The target is a DUF1871 family protein from Nitrobacteraceae.

Target sequence: MPSKLDLIRALLLSDWDPIGVSGCEGAENEYDRYALQVFNMLEDGAGAESIASYLTGVVTDRMSLAGRPEADHRIAARVLMIYQS

Starting minibinder sequence: MKLRNMSKKEQKFYRKKFQKRINKLIELQQKNLDKAKEMGNKKALLDIAAAVRIAQKIKSLEENLGDVEEIEELLDEFEEALKEIAEELKANE

Co-folded model of the target and the binder:
């Protein structure tokens, strides 16, 4: 069975995917570092709002892309459901 | 010269200068991304991902109060990458 971290990695690639590389061969690990950070935040007790703020900050501050905070809140909620399951 | 060896006033000047330049490049990056996604241009998407890595390196140097000339060189590289992506997208329209 895939780990919770593996499920979070897959979700970030398939559904978060701010760059749009989910269908590109060779880009499967593009978001691995963010998945690991999100997982560590959840281990420390972070809630969905903290996860969403982190994801939006990655997009705006690290990737130099326009933010998508409402979409990132929806992703964070799904991430939290995975972690809690 | 490293930002950490400058006065707080000089650091603020360069931070503003770099952010102003980044803000203009965000618009081009987002335009490239929207166009590449609309076209289904996977090569352009991978090139955008490589440009994102340059942007991440710039942010790391700024956060670590690194060398101003190195940051400016990376900003030039980032801008060139974005312009090349834009030209490629236009040519394959």
């Amino acid at each position: 069975m895939p780990s919770k971290l593996d499920l979070i990695r897959a979700l970030l690639l398939s559904d978060w995917d701010p760059i749009g590389v989910s269908g590109c061969e060779g880009a499967e690990n593009e978001y691995d570092r963010y998945a690991l950070q999100v997982f560590n935040m959840l281990e420390d007790g972070a809630g969905a709002e903290s996860i969403a703020s982190y994801l939006t900050g990655v997009v705006t501050d690290r990737m130099s892309l326009a933010g998508r905070p409402e979409a990132d809140h929806r992703i964070a909620a799904r991430v939290l459901m995975i972690y809690q399951s | 010269m490293k930002l950490r060896n400058m006065s707080k006033k000089e650091q603020k000047f360069y931070r503003k200068k770099f952010q102003k330049r980044i803000n203009k490049l965000i618009e081009l990056q987002q335009k490239n991304l929207d166009k590449a996604k609309e076209m289904g241009n996977k090569k352009a998407l991978l090139d955008i991902a490589a440009a994102v890595r340059i942007a991440q390196k710039i942010k790391s140097l700024e956060e670590n109060l690194g060398d101003v000339e190195e940051i400016e060189e990376l900003l030039d590289e980032f801008e060139e990458a974005l312009k090349e992506i834009a030209e490629e997208l236009k040519a394959n329209e």

All structures and binding changes described here are computed predictions, not laboratory observations.

What happens to binding in the K59R mutant? It likely stays put, so the starting design is kept. In the binder's second helix, K59 rests against target D61. Arginine keeps the positive charge but only grazes D61, and binder E63 loses its salt bridge to target R62. Neither contact appears to count for much.

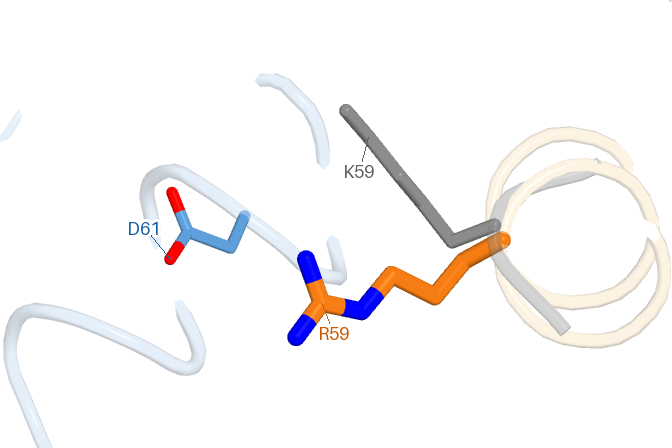
K59R beside target D61, with the old side chain in gray, the new one in orange and target residues in blue. Here and below, any dashes link polar atoms that lie close in one sampled model; some don't hold up in repeat predictions, and the text doesn't count them.

Does V52L make this a better binder? No, it is predicted to be a far worse one, and valine stays. V52, in the second helix, sits against the hydrophobic target residues I19 and M63. With leucine, the binder cannot be placed on the target with confidence. There are no reliable new contacts to interpret, but the site may be too snug for a longer side chain.

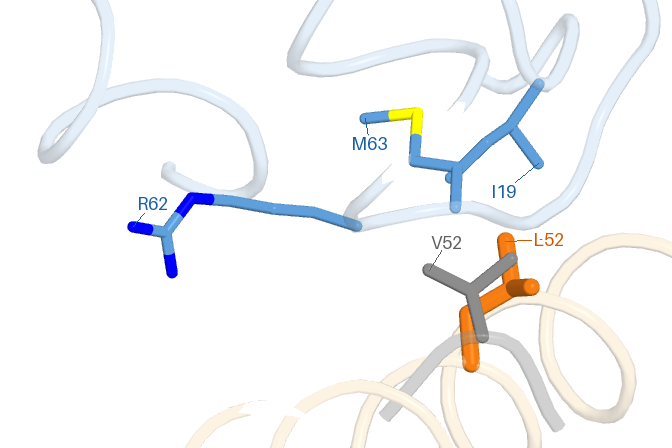
V52L with target I19, R62 and M63.

Is D76E a change that gains affinity? No, predicted affinity is about the same, and the change is not kept. Position 76 lies in the binder's third helix, where neither aspartate nor the longer glutamate makes lasting contact with the target.

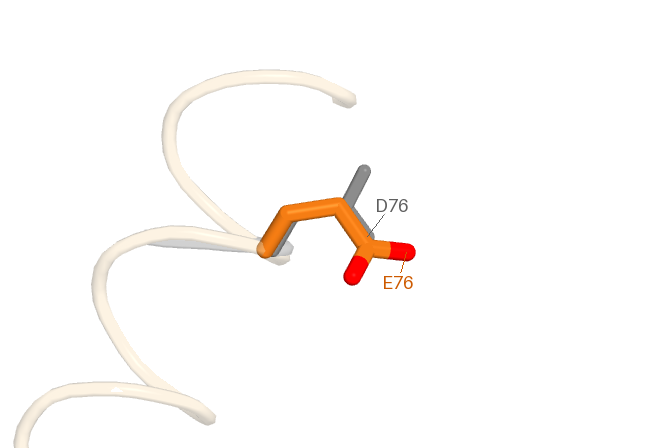
D76E, with no target residue near enough to be drawn.

Is the S60D mutant worse at binding than the best design so far? No, it is predicted to be better, and it takes over as the best. Serine at this second-helix position has no consistent partner on the target, whereas aspartate forms salt bridges with target R33 and R62. The gain plausibly comes from placing a negative charge within reach of these arginines.

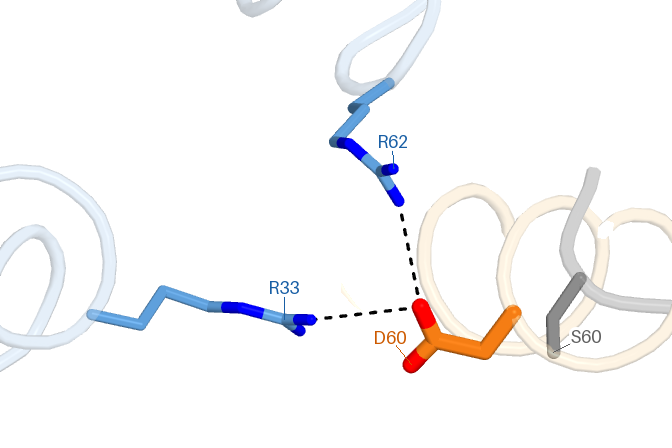
S60D with target R33 and R62.

What would you expect K59F to do to the strength of binding, if anything? It is predicted to strengthen it, and the change is carried forward with S60D. Lysine lies against target D61 alone, while phenylalanine covers both D61 and R62. Binder D60 and E63 lose their salt bridges to R62, so the broader packing of the ring seems to more than repay that cost.

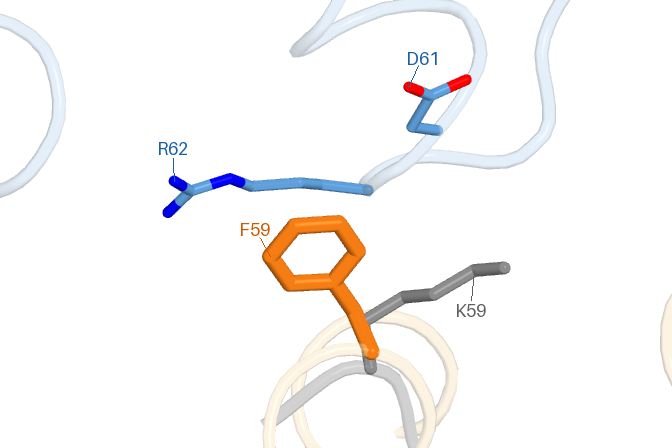
K59F with target D61 and R62.

Would V52M be a step backward for this binder? Yes, predicted binding worsens sharply, and V52 is retained. Methionine, like leucine, replaces valine's fit against target I19 and M63 with an uncertain binding arrangement. Both replacements are hydrophobic, which suggests that this position also depends on valine's compact shape.

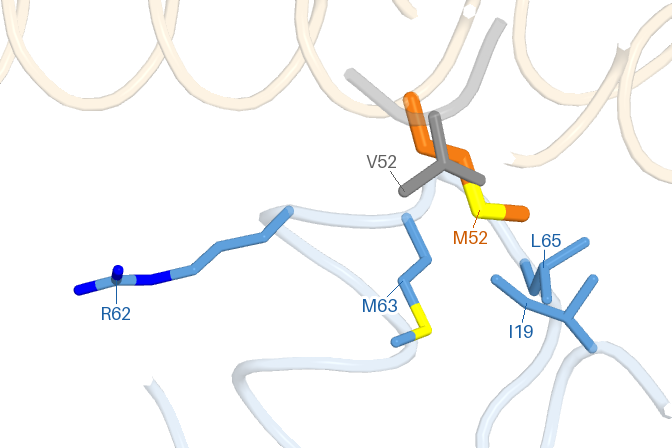
V52M with target I19, R62, M63 and L65.

How does binding respond to L45K? It likely goes down, so leucine stays. L45, early in the second helix, only brushes target I19, G20 and V21. Lysine adds a hydrogen bond to the G20 backbone, but binder K37 loses its hydrogen bond to the backbone of target P18, and binder D60 loses its salt bridge to target R33. The new bond may not offset those losses, or the cost of a charge beside a largely nonpolar loop.

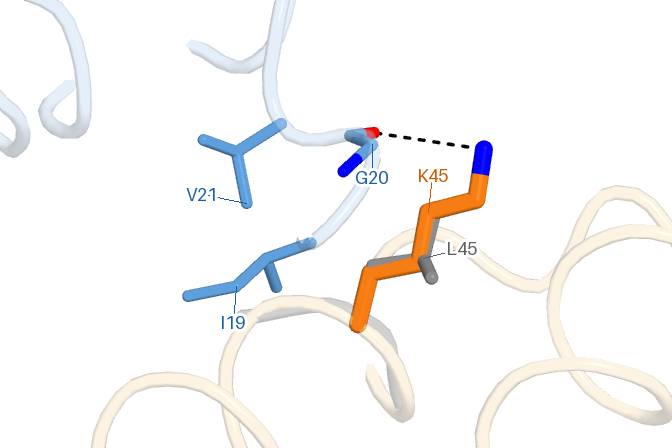
L45K with target I19, G20 and V21.

Does Q56E improve the binder? Yes, it is predicted to, and it joins S60D and K59F. In the second helix, Q56 hydrogen-bonds to target Y34. Glutamate keeps that bond, adds a salt bridge to target R33, and settles against target R62 with a hydrogen bond between their backbones. A side chain of nearly the same shape now complements the arginines' charge, which probably explains the gain.

Elsewhere, binder I26 and L45 come to lie against target L65 and C24 respectively, and binder K42 bonds to the backbone of target G23. The links from binder K37 to target P18 and from binder D60 to target R33 are lost, as with L45K, so those losses need not spoil a design.

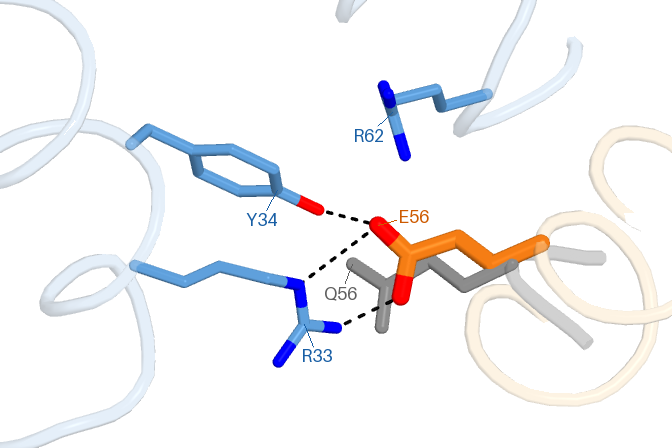
Q56E with target R33, Y34 and R62.

Does L46Y raise affinity? No, it reduces predicted affinity and is set aside. L46, in the second helix, leans on C24 in a target loop. Tyrosine keeps that contact and hydrogen-bonds to the backbone of target E25, but binder I48 and A49 both come away from target I19. The larger ring may shift the helix, trading valuable hydrophobic packing for a polar bond.

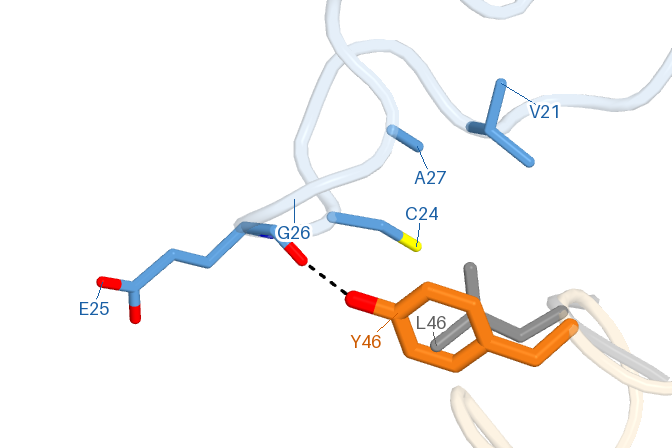
L46Y with target V21, C24, E25, G26 and A27.

Does the E56Y mutant bind less well than the best design so far? Yes, it is predicted to be far worse, so glutamate stays. Tyrosine lies against target R33, Y34 and R62, keeps the backbone bond with R62 and makes a further hydrogen bond to it. However, the salt bridge to R33 and the hydrogen bond to Y34 are gone. Extra contact surface seems a poor substitute for what glutamate supplies.

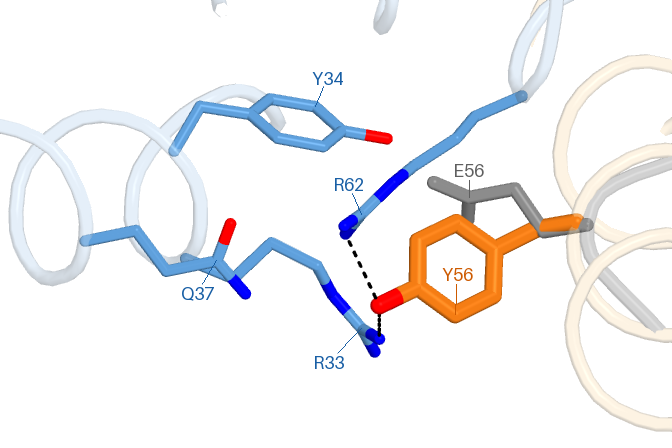
E56Y with target R33, Y34, Q37 and R62.

What effect, if any, would you expect from E56W? It probably weakens binding greatly, and it is not kept. Tryptophan also presses against target R33, Y34 and R62. It makes a hydrogen bond to Y34, as glutamate does, but lacks the R33 salt bridge and the backbone bond with R62. Taken together, the residues tried here suggest that a bond to Y34 is not enough, and that negative charge and modest size both matter.

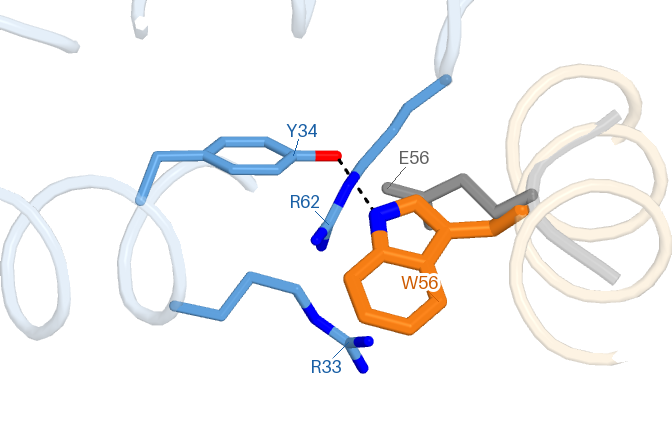
E56W with target R33, Y34 and R62.

Would I48W set this binder back? Yes, modelled binding becomes much worse, and isoleucine stays. I48, in the second helix, touches target I19. Tryptophan reaches both I19 and target L65, while binder Q29 loses its contact with L65. The contacts alone do not explain so large a drop, though the bulky ring may crowd the interface.

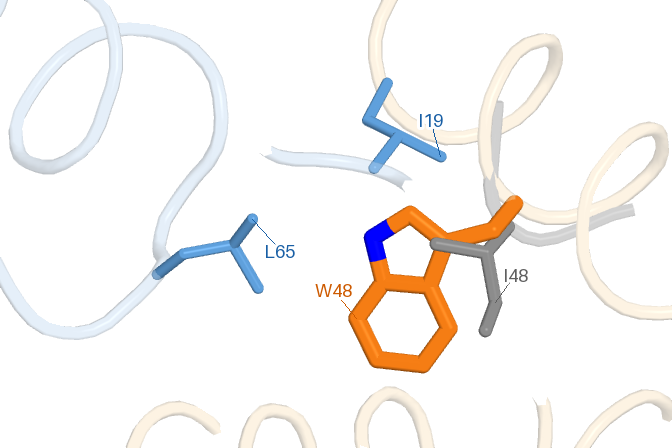
I48W with target I19 and L65.

What happens to binding in the L46P mutant? It likely falls a long way, so L46 remains. Proline gives up leucine's contact with target C24. Binder K42 also lets go of target G23 and C24, and binder I48 leaves target I19, although binder D60 regains its salt bridge to target R33. Proline lacks a backbone amide hydrogen and may distort the helix where it meets the target loop.

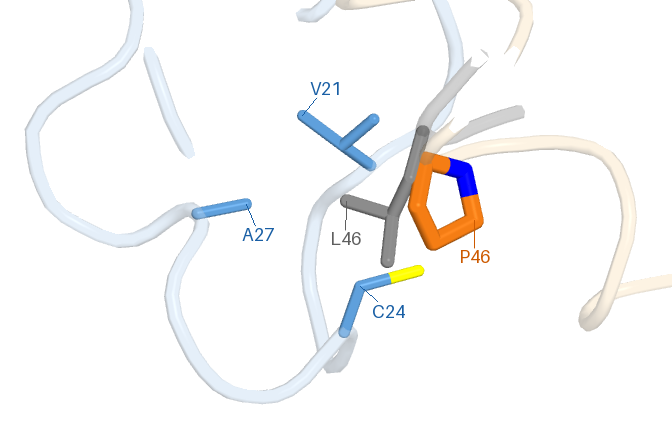
L46P with target V21, C24 and A27.

Does A49Q make for a better binder? No, the prediction is a worse one, and alanine is kept. A49, in the second helix, sits against target I19. Glutamine instead reaches target V21 and E30 and hydrogen-bonds to E30, while binder A55 picks up target M63. However, binder L45 separates from target C24, and binder I48 from I19. A small residue here probably lets its neighbors sit close to the loop.

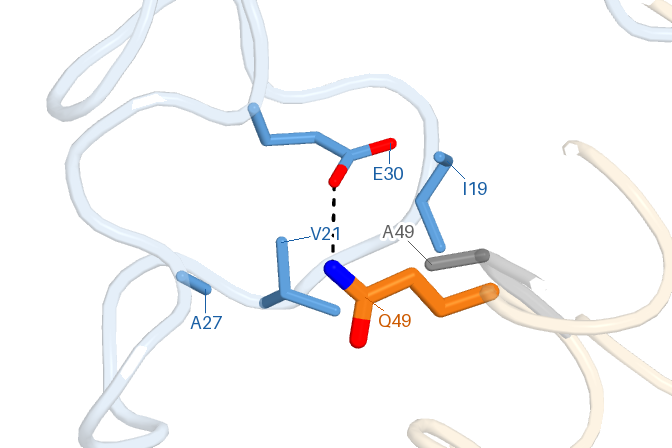
A49Q with target I19, V21, A27 and E30.

Is Q29A an affinity-raising change? No, computed affinity is essentially unchanged, and glutamine stays. Q29, in the first helix, rests on target L65, whereas alanine only skims S64 and L65. Binder K37 regains its bond to the backbone of target P18 but also nears the like charge of target R68. These effects may cancel, or the glutamine may simply contribute little.

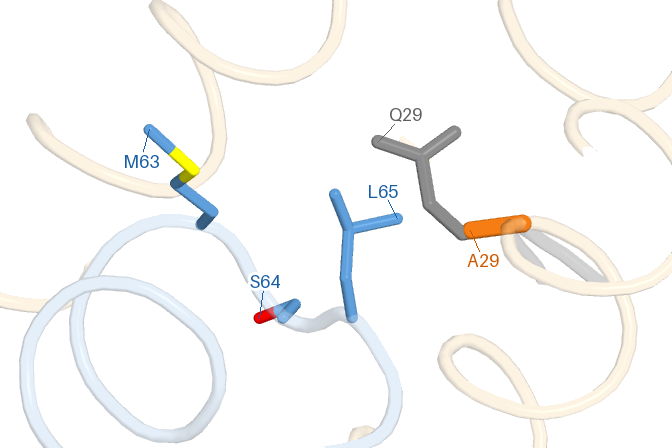
Q29A with target M63, S64 and L65.

Is the I26A mutant a poorer binder than the best design so far? No, it is predicted to be far better, and the change is carried forward. I26, in the first helix, contacts target S64 and L65. Alanine touches only S64, and binder Q30 stops packing against target A66. In exchange, binder K37 bonds to the backbone of target P18, binder A49 meets target E30, and binder E56 packs against target R33. Trimming this side chain may let the whole binder seat more comfortably.

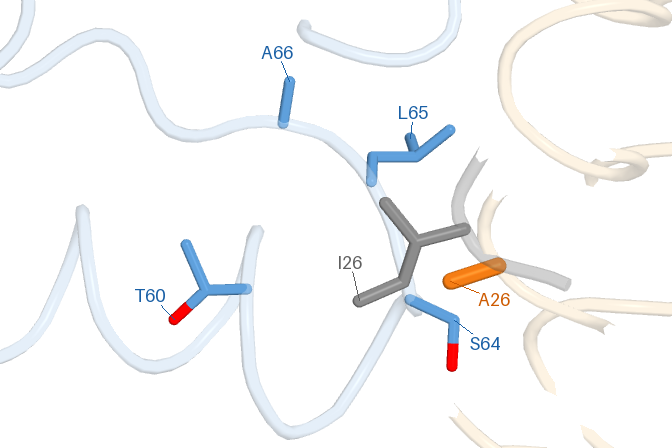
I26A with target T60, S64, L65 and A66.

What would you expect F59Y to do to binding strength? Probably next to nothing, so phenylalanine stays. Both rings lie against target D61 and R62, and the mutant loses the contact between binder A49 and target E30. The ring appears to be the useful feature, with the hydroxyl adding no evident benefit.

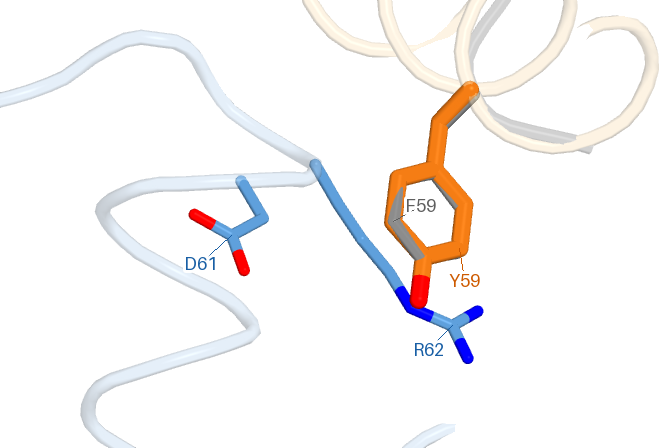
F59Y with target D61 and R62.

Would Q29F be a step backward? No, the prediction is more like standing still, and the change is not adopted. Phenylalanine keeps the contact with target L65 but loses the hydrogen bond that Q29 now makes to the backbone of target M63. Binder Q30 gains packing against target A66, and binder K37 meets target I19 while nearing the positive R68. Packing is lost between binder E56 and target R33, and between binder F78 and target S64. With alanine also neutral, position 29 seems tolerant of both size and polarity.

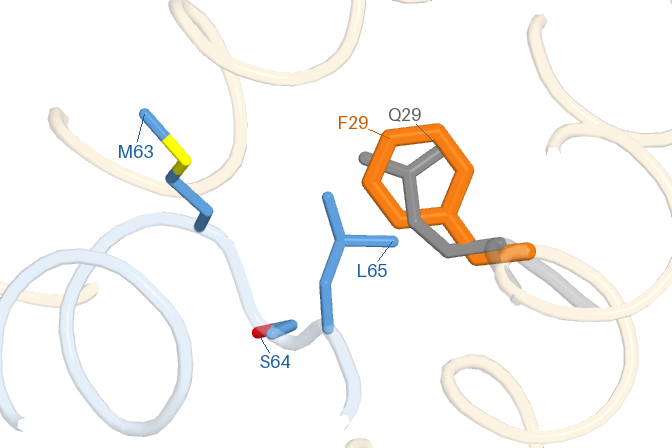
Q29F with target M63, S64 and L65.

The best design overall carries I26A, Q56E, K59F and S60D. It is predicted to bind far better than the starting design, and its interface is modelled with confidence.

Its sequence is: MKLRNMSKKEQKFYRKKFQKRINKLAELQQKNLDKAKEMGNKKALLDIAAAVRIAEKIFDLEENLGDVEEIEELLDEFEEALKEIAEELKANE

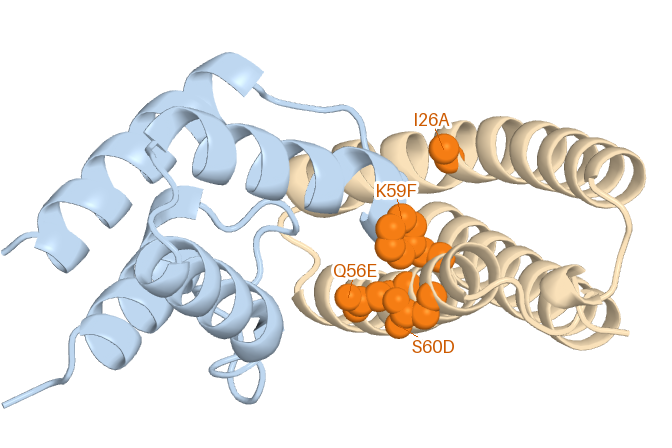
The whole final complex, with the target in pale blue, the binder in pale orange and the side chains that differ from the start as orange spheres.

Against this target, the predictions favor acidic side chains facing its R33 and R62. Binder E56 pairs with both arginines and hydrogen-bonds to target Y34, while binder D60 pairs with R62. Beside them, phenylalanine or tyrosine at binder position 59 covers target D61 and R62. Binder R53 supplies a salt bridge to target E30, though no mutant tests its worth.

Around target I19, C24 and M63, the predictions favor closely fitting nonpolar residues on the binder's second helix: leucine at 45 and 46, isoleucine at 48, alanine at 49 and valine at 52. On the first helix, they prefer a small residue at 26, facing target S64, and leave position 29 fairly free. They disfavor longer side chains at 49 and 52, large rings at 46, 48 and 56, lysine at 45 and proline at 46, even where the change brings a new hydrogen bond or more contact with the target.